Side-chain changes in an antibody Fv against an actinomycete carrier domain

The target, from a carrier domain-containing protein of Actinomycetes: MTIGEAEQVTVEPTGDTVREWLRERVATHTGREPSGIADDVPLHRYGFDSLYAVTLCLEVEERFALPIEPTSVWDHPTVTRLTAFIEGQLAGA

The starting Fv: VH: QVQLQESGAEVMKPGASVKISCKATGYTYTFDVFEWVKQRPGHGLEWIGEIIYKYNEKYYNEKFKGKATFTADTSSNTAYMQLSSLTSEDSAVYYCARTHRGDTYWGQGTTLTVSS VL: DIELTQSPATLSVTPGDSVSLSCRASQSVKKLLHWYQQKSHESPRLLIKYATELFSGIPSRFSGSGSGTDFTLSINSVETEDFGMYFCQQIFSVTITFGGGTKLEIK

A model of the two together, with the target as the first chain:
């Protein structure tokens, strides 16, 4: 065991979290870097539209085995809210 | 090619309500956002709020909560803003603007005069 | 609310001059900043979206730069139709705000 493995005892951000994955997908769909996405900004401020919402739903289904409707994106229109919705659905599955 | 036509100028008495319309013509996207902006001399441009009119999702500047109410009619591509309990501080030009993917088009403005 | 401070308040120039208008945000707005022109008795007109993207139909003498808190609108070789007010707008926070404006006037 190396010394560095014990120093970061906090919730470790990874590419596996729903939040990080969503941020990356929104960034990709809007032509931005993930660092350009703030989690509490309504997605339409980035130019996210109905085509991107449909595509995102297909990506959610492929990634998490979770079918959702595009209306779920409108009902939860930020990374924070959509993350909470997806996580809630996964916990109930 | 996108055009926004606002309703005409209004002269109102204090305590009344007014409803300003904003009709979009031309191509309309599902996620069209209507923005509402107030302009008075000496106060610059003040954002009142926005509606994603096909999904009835609304965001208000806290300063205008209780003053402004947004509605929309998707069949006519028209957004509405009602201003209630009018005072002289509500005298201004009111703009609507339509936003899609950052592209923003503005209406001609509606002049509201509240006079006692 | 995120405050946007524009400077200078007034800029007097001769047609043909090149100018830069500043907009500074009280906190980072990333690139979620737009620039508008408003001529006397007219509605605002979008010039630059997302800090740097020239809006369709706007002359190429207009350009935008910056990210985070410091933004610049540049006009290369001002023309007589460019005189008027210029506003920045941030769309980063839920509450959208505008700068106080810069008046570009003939010298």
């Amino acid at each position: 065991m190396t010394i560095g493995e014990a120093e970061q005892v906090t919730v470790e951000p990874t590419g596996d979290t729903v939040r990080e994955w969503l941020r990356e997908r929104v960034a990709t769909h809007t032509g931005r870097e993930p660092s350009g996405i703030a989690d509490d900004v309504p997605l339409h401020r980035y130019g996210f539209d109905s085509l991107y919402a449909v595509t995102l739903c297909l990506e959610v289904e492929e990634r998490f085995a979770l079918p959702i409707e595009p209306t779920s994106v409108w009902d939860h229109p930020t990374v924070t809210r959509l993350t909470a919705f997806i996580e809630g659905q996964l916990a109930g599955a | 090619q996108v055009q926004l036509q606002e309703s005409g100028a209004e002269v109102m008495k204090p305590g009344a309500s007014v409803k300003i319309s904003c009709k979009a013509t031309g191509y309309t996207y599902t996620f069209d956002v209507f923005e509402w902006v107030k302009q008075r001399p000496g106060h610059g441009l003040e954002w009142i709020g926005e509606i994603i009119y096909k999904y009835n999702e609304k965001y208000y500047n806290e300063k205008f909560k209780g003053k402004a109410t947004f509605t929309a009619d998707t069949s006519s591509n028209t957004a509405y803003m009602q201003l209630s309990s009018l005072t002289s501080e509500d005298s201004a030009v009111y703009y609507c603007a339509r936003t899609h993917r950052g592209d923003t088009y503005w209406g001609q403005g509606t002049t509201l005069t509240v006079s006692s | 609310d995120i405050e946007l401070t524009q400077s200078p308040a007034t800029l007097s120039v001769t047609p043909g001059d090149s100018v830069s208008l500043s907009c500074r945000a009280s906190q980072s707005v990333k690139k979620l900043l737009h620039w508008y022109q408003q001529k006397s008795h007219e509605s605002p007109r979008l010039l630059i979206k997302y800090a740097t993207e020239l809006f369709s139909g706007i002359p190429s003498r207009f350009s935008g730069s910056g990210s985070g808190t410091d933004f610049t609108l540049s006009i290369n070789s001002v023309e007589t139709e460019d005189f008027g007010m210029y506003f920045c707008q941030q769309i980063f926070s839920v509450t959208i705000t505008f700068g106080g404006g810069t008046k570009l006037e003939i010298k």

The site comprised helical residues, including His44, Arg45, Tyr46 and Trp74, and loop residues such as Arg32, Ala38, Pro42, Asp49 and Pro77. VH covered His44, Asp49 and Trp74, while VL lay against Tyr46 and surrounded Arg45 with its third CDR. Residues labelled VH or VL are the antibody's, numbered sequentially along each chain; unlabelled ones are the target's. All structures and binding changes were computed, not measured.

1. VH p.Glu50His with VH p.Tyr55Val likely made the Fv a looser binder than the starting design, by prediction. VH Glu50 had hydrogen-bonded to His44 and paired with Arg45, whereas the histidine only leaned on Pro42. The valine traded a hydrogen bond and packing at Trp74 for contact with Asp75. Losing the acid beside Arg45 was a plausible cost.

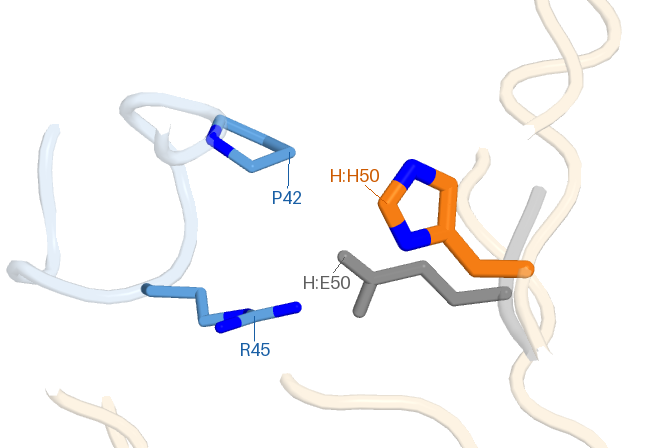
VH p.Glu50His near Pro42 and Arg45, old binder overlaid on the new pose, with the old side chain gray, the new orange and target residues blue. These views use one predicted model apiece and draw its polar contacts as dashes; the text follows the consensus of the predictions, so the two can differ.

2. VH p.Val33Gly with VH p.Tyr59Thr rendered the modelled Fv less potent at binding. VH Val33 and VH Tyr59 had both rested on His44, the tyrosine also on Pro42. Glycine hardly reached the histidine and threonine held no lasting contact, so the pair probably left this patch too bare.

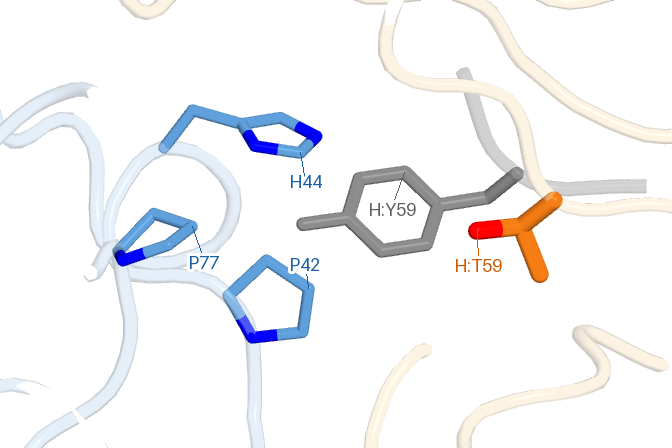
VH p.Tyr59Thr with Pro42, His44 and Pro77.

3. When VL p.Tyr50Asp and VL p.Ile91Gln were introduced, predicted binding stayed about the same. The aspartate formed a salt bridge with Arg32, perhaps offsetting the tyrosine's packing there and its hydrogen bond to the Arg45 backbone. The glutamine kept the isoleucine's packing and main-chain hydrogen bond to Arg45.

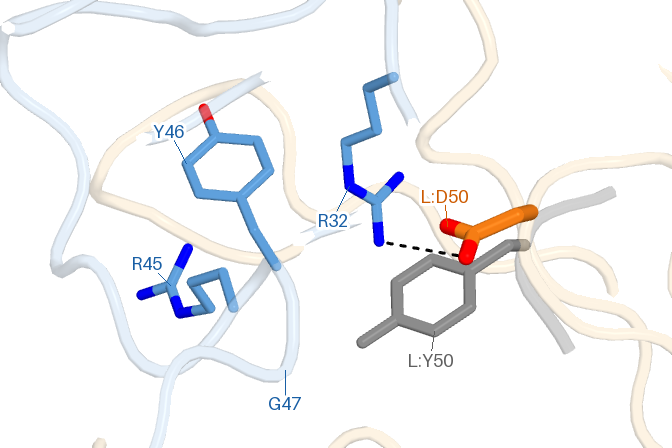
VL p.Tyr50Asp with Arg32, Arg45, Tyr46 and Gly47.

4. VH p.Tyr59Ser, VL p.Tyr50Ile and VL p.Phe92His together gave a far looser predicted binder. The original rings had covered Pro42 and His44, Arg32, and Ala38, respectively. The variant could not be placed reliably, so its contacts offered no explanation.

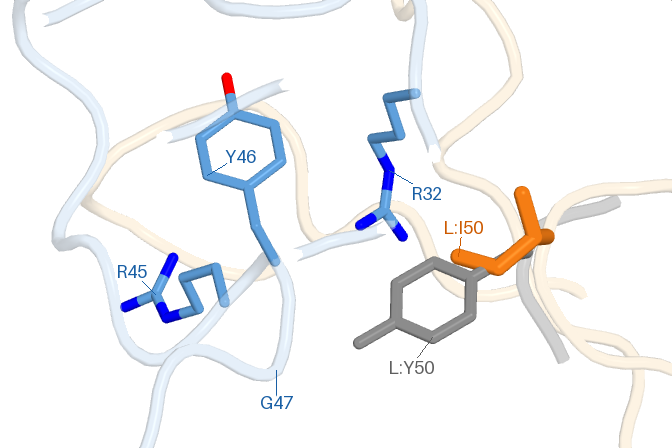
VL p.Tyr50Ile with Arg32, Arg45 and Tyr46, the variant overlaid on the earlier design's pose.

5. VH p.Phe31Tyr, VL p.Tyr50Asp and VL p.Ile91Val left the Fv much less potent in the prediction. The new tyrosine hydrogen-bonded to Trp74 but lost the phenylalanine's packing on Asp49. The aspartate again paired with Arg32, and the valine still held Arg45. Since variant 3 had tolerated that aspartate, suspicion fell on the other changes, though the contacts hardly explained so large a drop.

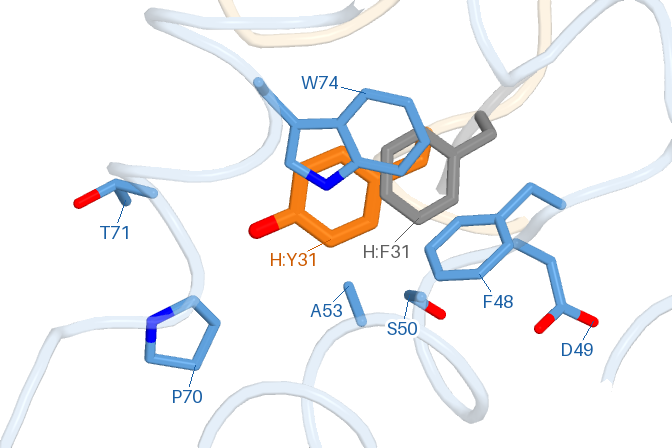
VH p.Phe31Tyr with Asp49, Ser50 and Trp74.

6. With VH p.Ile52Val, VH p.Lys54Leu and VL p.Ile91Leu, predicted binding improved, and this became the working design. VH Val52 still packed on His44, VL Leu91 held Arg45 as before, and VH position 54 stayed clear of the target. These unchanged contacts did not account for the gain.

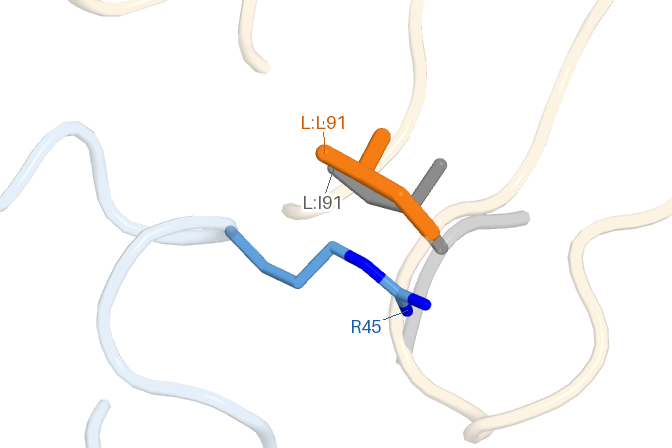
VL p.Ile91Leu with Arg45.

7. VH p.Phe31Leu with VH p.Tyr55Phe likely made the modelled Fv neither tighter nor looser than the working design. The leucine kept Asp49 and Trp74 but let go of His44 and Ser50. The phenylalanine still packed on Trp74, without the hydrogen bond or the Thr71 contact, suggesting that the hydroxyl was dispensable.

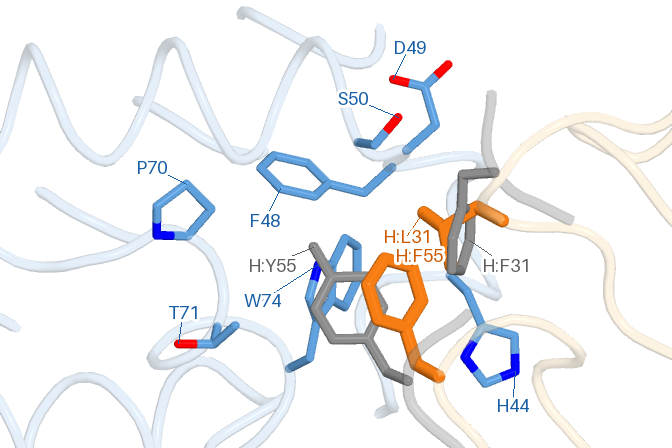
VH p.Phe31Leu and VH p.Tyr55Phe with Asp49, Ser50 and Trp74.

8. VL p.Leu32Met, VL p.Leu91Phe and VL p.Ser93Glu lowered the computed binding potency. The methionine added Arg45 to the existing Tyr46 contact, and the other two positions kept their main-chain bonds to Arg45. However, VH Glu50 and VH Val52 stopped packing on His44, so extra bulk around Arg45 may have shifted the Fv.

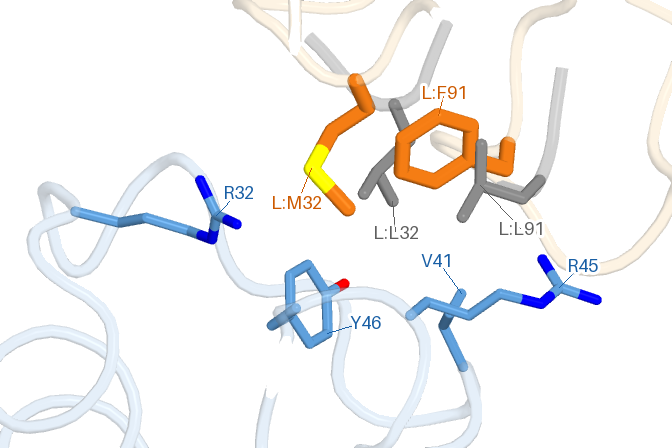
VL p.Leu32Met and VL p.Leu91Phe with Arg45 and Tyr46.

9. Once VH p.Phe31Val and VL p.Val94Asp were introduced, predicted binding strengthened, and both were carried forward. The valine touched only Ser50, giving up His44, Asp49 and Trp74. The aspartate preserved the main-chain bond to Arg45. An acid near that arginine may have helped, but no new salt bridge appeared and neither change was tested alone.

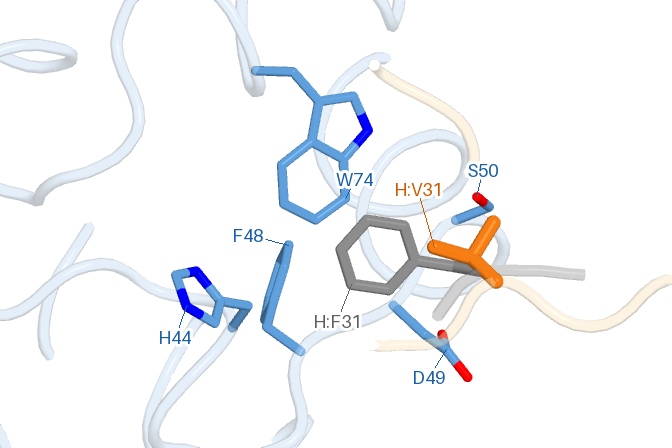
VH p.Phe31Val with His44, Asp49, Ser50 and Trp74.

10. VL p.Lys30Thr, VL p.Leu32Arg and VL p.Ser93Arg produced a much looser predicted binder. The original residues had engaged Ser35 to Ala38, Val41 and Tyr46, and Arg45, respectively. No trustworthy pose emerged, although added arginines could well have been repelled by Arg32 and Arg45.

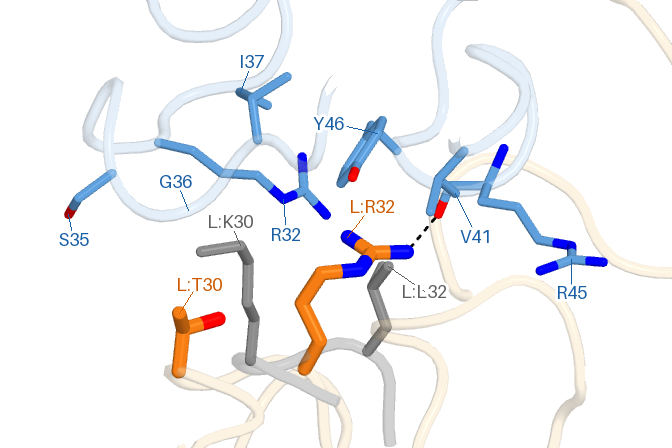
VL p.Leu32Arg and VL p.Lys30Thr with Arg32, Ser35, Arg45 and Tyr46.

11. VH p.Val33Gln with VH p.Glu57Met left the Fv about equally potent in the model. The glutamine only grazed His44, where the valine had packed. VH Glu57, initially paired with Arg81, had by now come to lie near the like-charged Asp75, and methionine instead packed on Trp74 and Pro77. A loss and a gain may have cancelled.

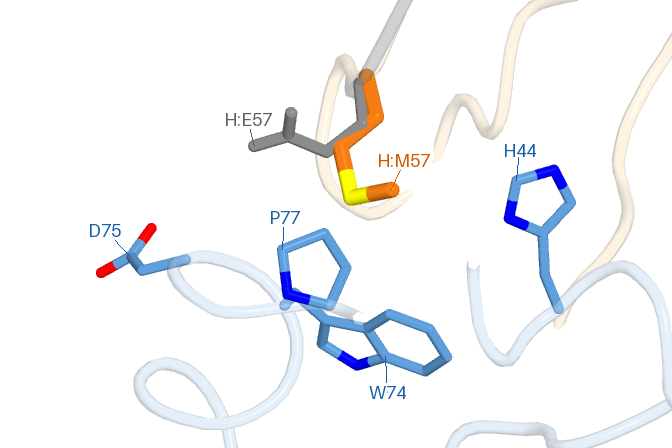
VH p.Glu57Met with Trp74, Asp75 and Pro77.

12. When VH p.Tyr55Gly and VL p.Lys30Asn went in, predicted binding changed little. Glycine abandoned Trp74, while asparagine lost the lysine's hydrogen bond to the Ser35 backbone and merely brushed the stretch it had packed on. Both sets of contacts apparently mattered less than the structure suggested.

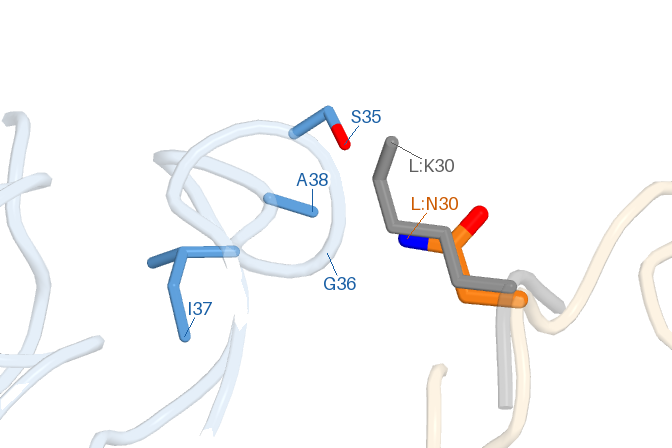
VL p.Lys30Asn with Ser35, Gly36, Ile37 and Ala38.

13. VH p.Glu57Leu with VL p.Lys31Asp likely made a tighter binder, by prediction, and became the working design. The leucine replaced the acid near Asp75 and packed on Pro77. The aspartate paired with Arg32, where the lysine had made no stable contact, and VL Tyr50 left Arg32 and gained a bond to the Tyr46 backbone. Better charge matching at either position was a reasonable explanation.

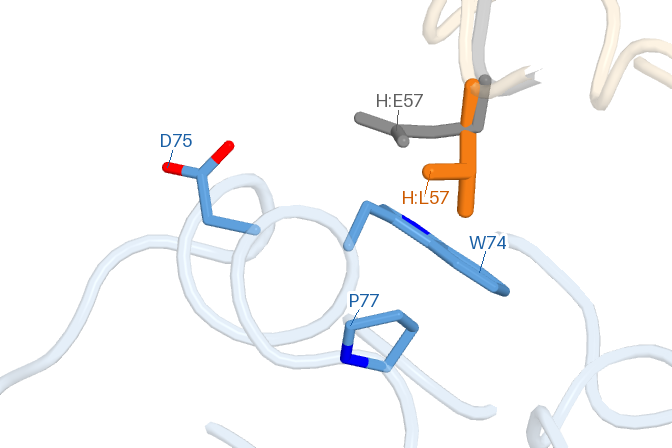
VH p.Glu57Leu with Trp74, Asp75 and Pro77.

14. VH p.Tyr55His with VH p.Leu57Tyr rendered the Fv no more or less potent in the prediction. The histidine reproduced the packing and hydrogen bond at Trp74. The tyrosine stayed on Pro77 and added a hydrogen bond to Arg81, evidently without net benefit.

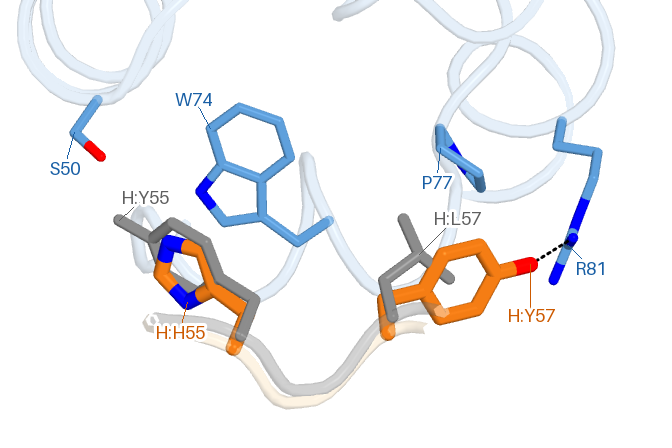
VH p.Tyr55His and VH p.Leu57Tyr with Trp74, Pro77 and Arg81.

15. With VH p.Val33Leu, VL p.Lys30Ser and VL p.Leu32Ile, predicted binding weakened sharply. The leucine still met His44, but VH Tyr59 lost Pro42. The serine fell away from Ser35, Gly36 and Ala38, and the isoleucine touched Val41 as well as Tyr46. As variant 12 had tolerated losing the lysine, altered shape at the other two positions seemed the likelier cause.

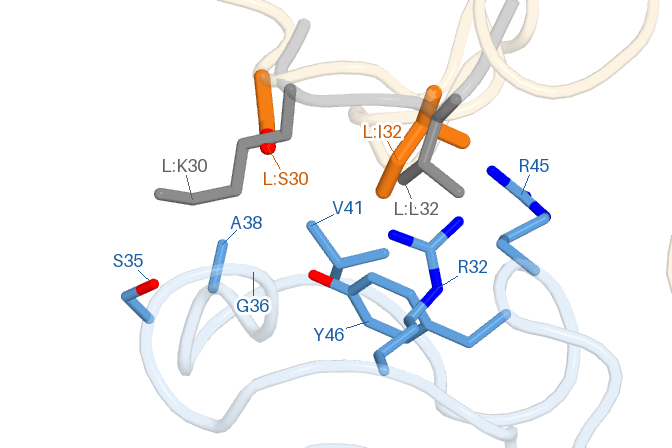
VL p.Leu32Ile and VL p.Lys30Ser with Ser35, Ala38, Val41 and Tyr46.

16. VL p.Leu32Thr with VL p.Phe92Tyr made the modelled Fv a far looser binder. The threonine still touched Tyr46, the tyrosine kept Ala38 but lost Val41, and VL Tyr50 lost its bond to the Tyr46 backbone. Both changes added a hydroxyl to a largely hydrophobic patch, which probably suited it poorly.

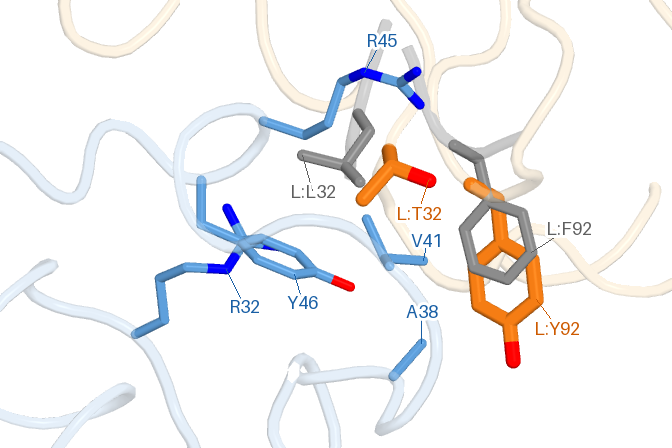
VL p.Phe92Tyr and VL p.Leu32Thr with Ala38, Val41 and Tyr46.

17. VL p.Lys30Leu, VL p.Tyr50Thr and VL p.Leu91Phe reduced the predicted binding potency. The leucine retained only Ala38, and the phenylalanine held Arg45 as before. VL Tyr50 had packed on Tyr46 and hydrogen-bonded to the backbone from Arg45 to Gly47, whereas threonine scarcely reached Arg32. That uncompensated loss may have contributed, as may the bulkier phenylalanine.

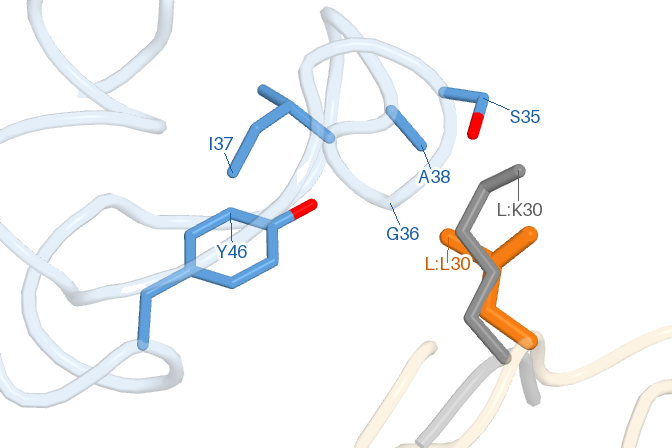
VL p.Lys30Leu with Ser35, Gly36 and Ala38.

18. When VH p.Thr30Ser and VL p.Leu91Ile were introduced, predicted binding stayed about level. The serine lost a marginal contact with Ser50, and the restored isoleucine held Arg45 just as leucine had. This hinted that the gain in variant 6 owed little to VL Leu91.

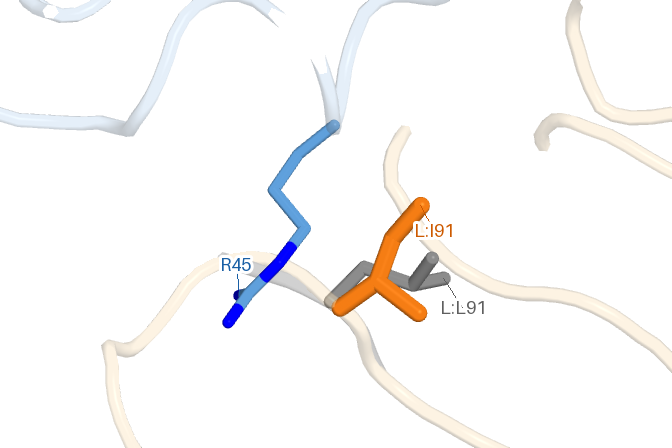
VL p.Leu91Ile with Arg45.

Variant 13 was the best overall, with a confidently modelled interface and far better predicted binding than the start. It carried VH p.Phe31Val, p.Ile52Val, p.Lys54Leu and p.Glu57Leu, with VL p.Lys31Asp, p.Ile91Leu and p.Val94Asp.

Its sequence: VH: QVQLQESGAEVMKPGASVKISCKATGYTYTVDVFEWVKQRPGHGLEWIGEIVYLYNLKYYNEKFKGKATFTADTSSNTAYMQLSSLTSEDSAVYYCARTHRGDTYWGQGTTLTVSS VL: DIELTQSPATLSVTPGDSVSLSCRASQSVKDLLHWYQQKSHESPRLLIKYATELFSGIPSRFSGSGSGTDFTLSINSVETEDFGMYFCQQLFSDTITFGGGTKLEIK

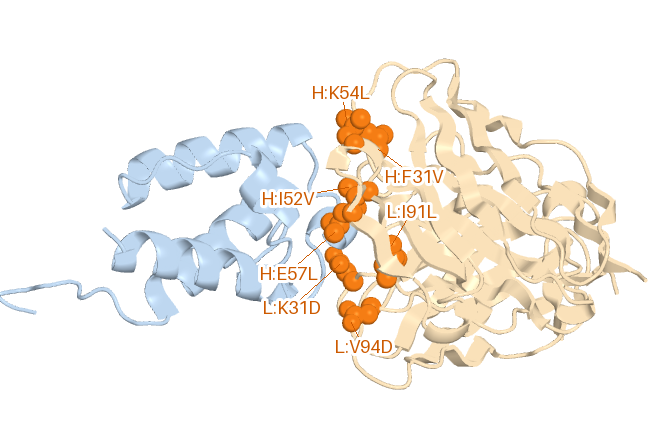
The final complex, target pale blue and binder pale orange, with side chains that differ from the start as orange spheres.

Because changes always came in groups, the preferences at single positions remained inferences. The predictions favored an interface centred on Arg45, held by VH Glu50 and the main chain of VL positions 91, 93 and 94, with leucine or isoleucine at VL 91. Around it they favored VH Tyr59 and valines at VH 33 and 52 against His44, VL Leu32 and VL Phe92 on the Ala38, Val41 and Tyr46 patch, and VL Tyr50 along the target backbone. Acids at VL 31, facing Arg32, and at VL 94 accompanied predicted gains, as did a small hydrophobe at VH 31 and an uncharged residue at VH 57 against Pro77. VH 55 and VL 30 appeared more forgiving.

The predictions argued against added positive charge near Arg32 and Arg45, phenylalanine at VL 91, removing VH Glu50 and shrinking VH Tyr59. Every variant that replaced VL Leu32 or VL Phe92 was also predicted to bind more weakly.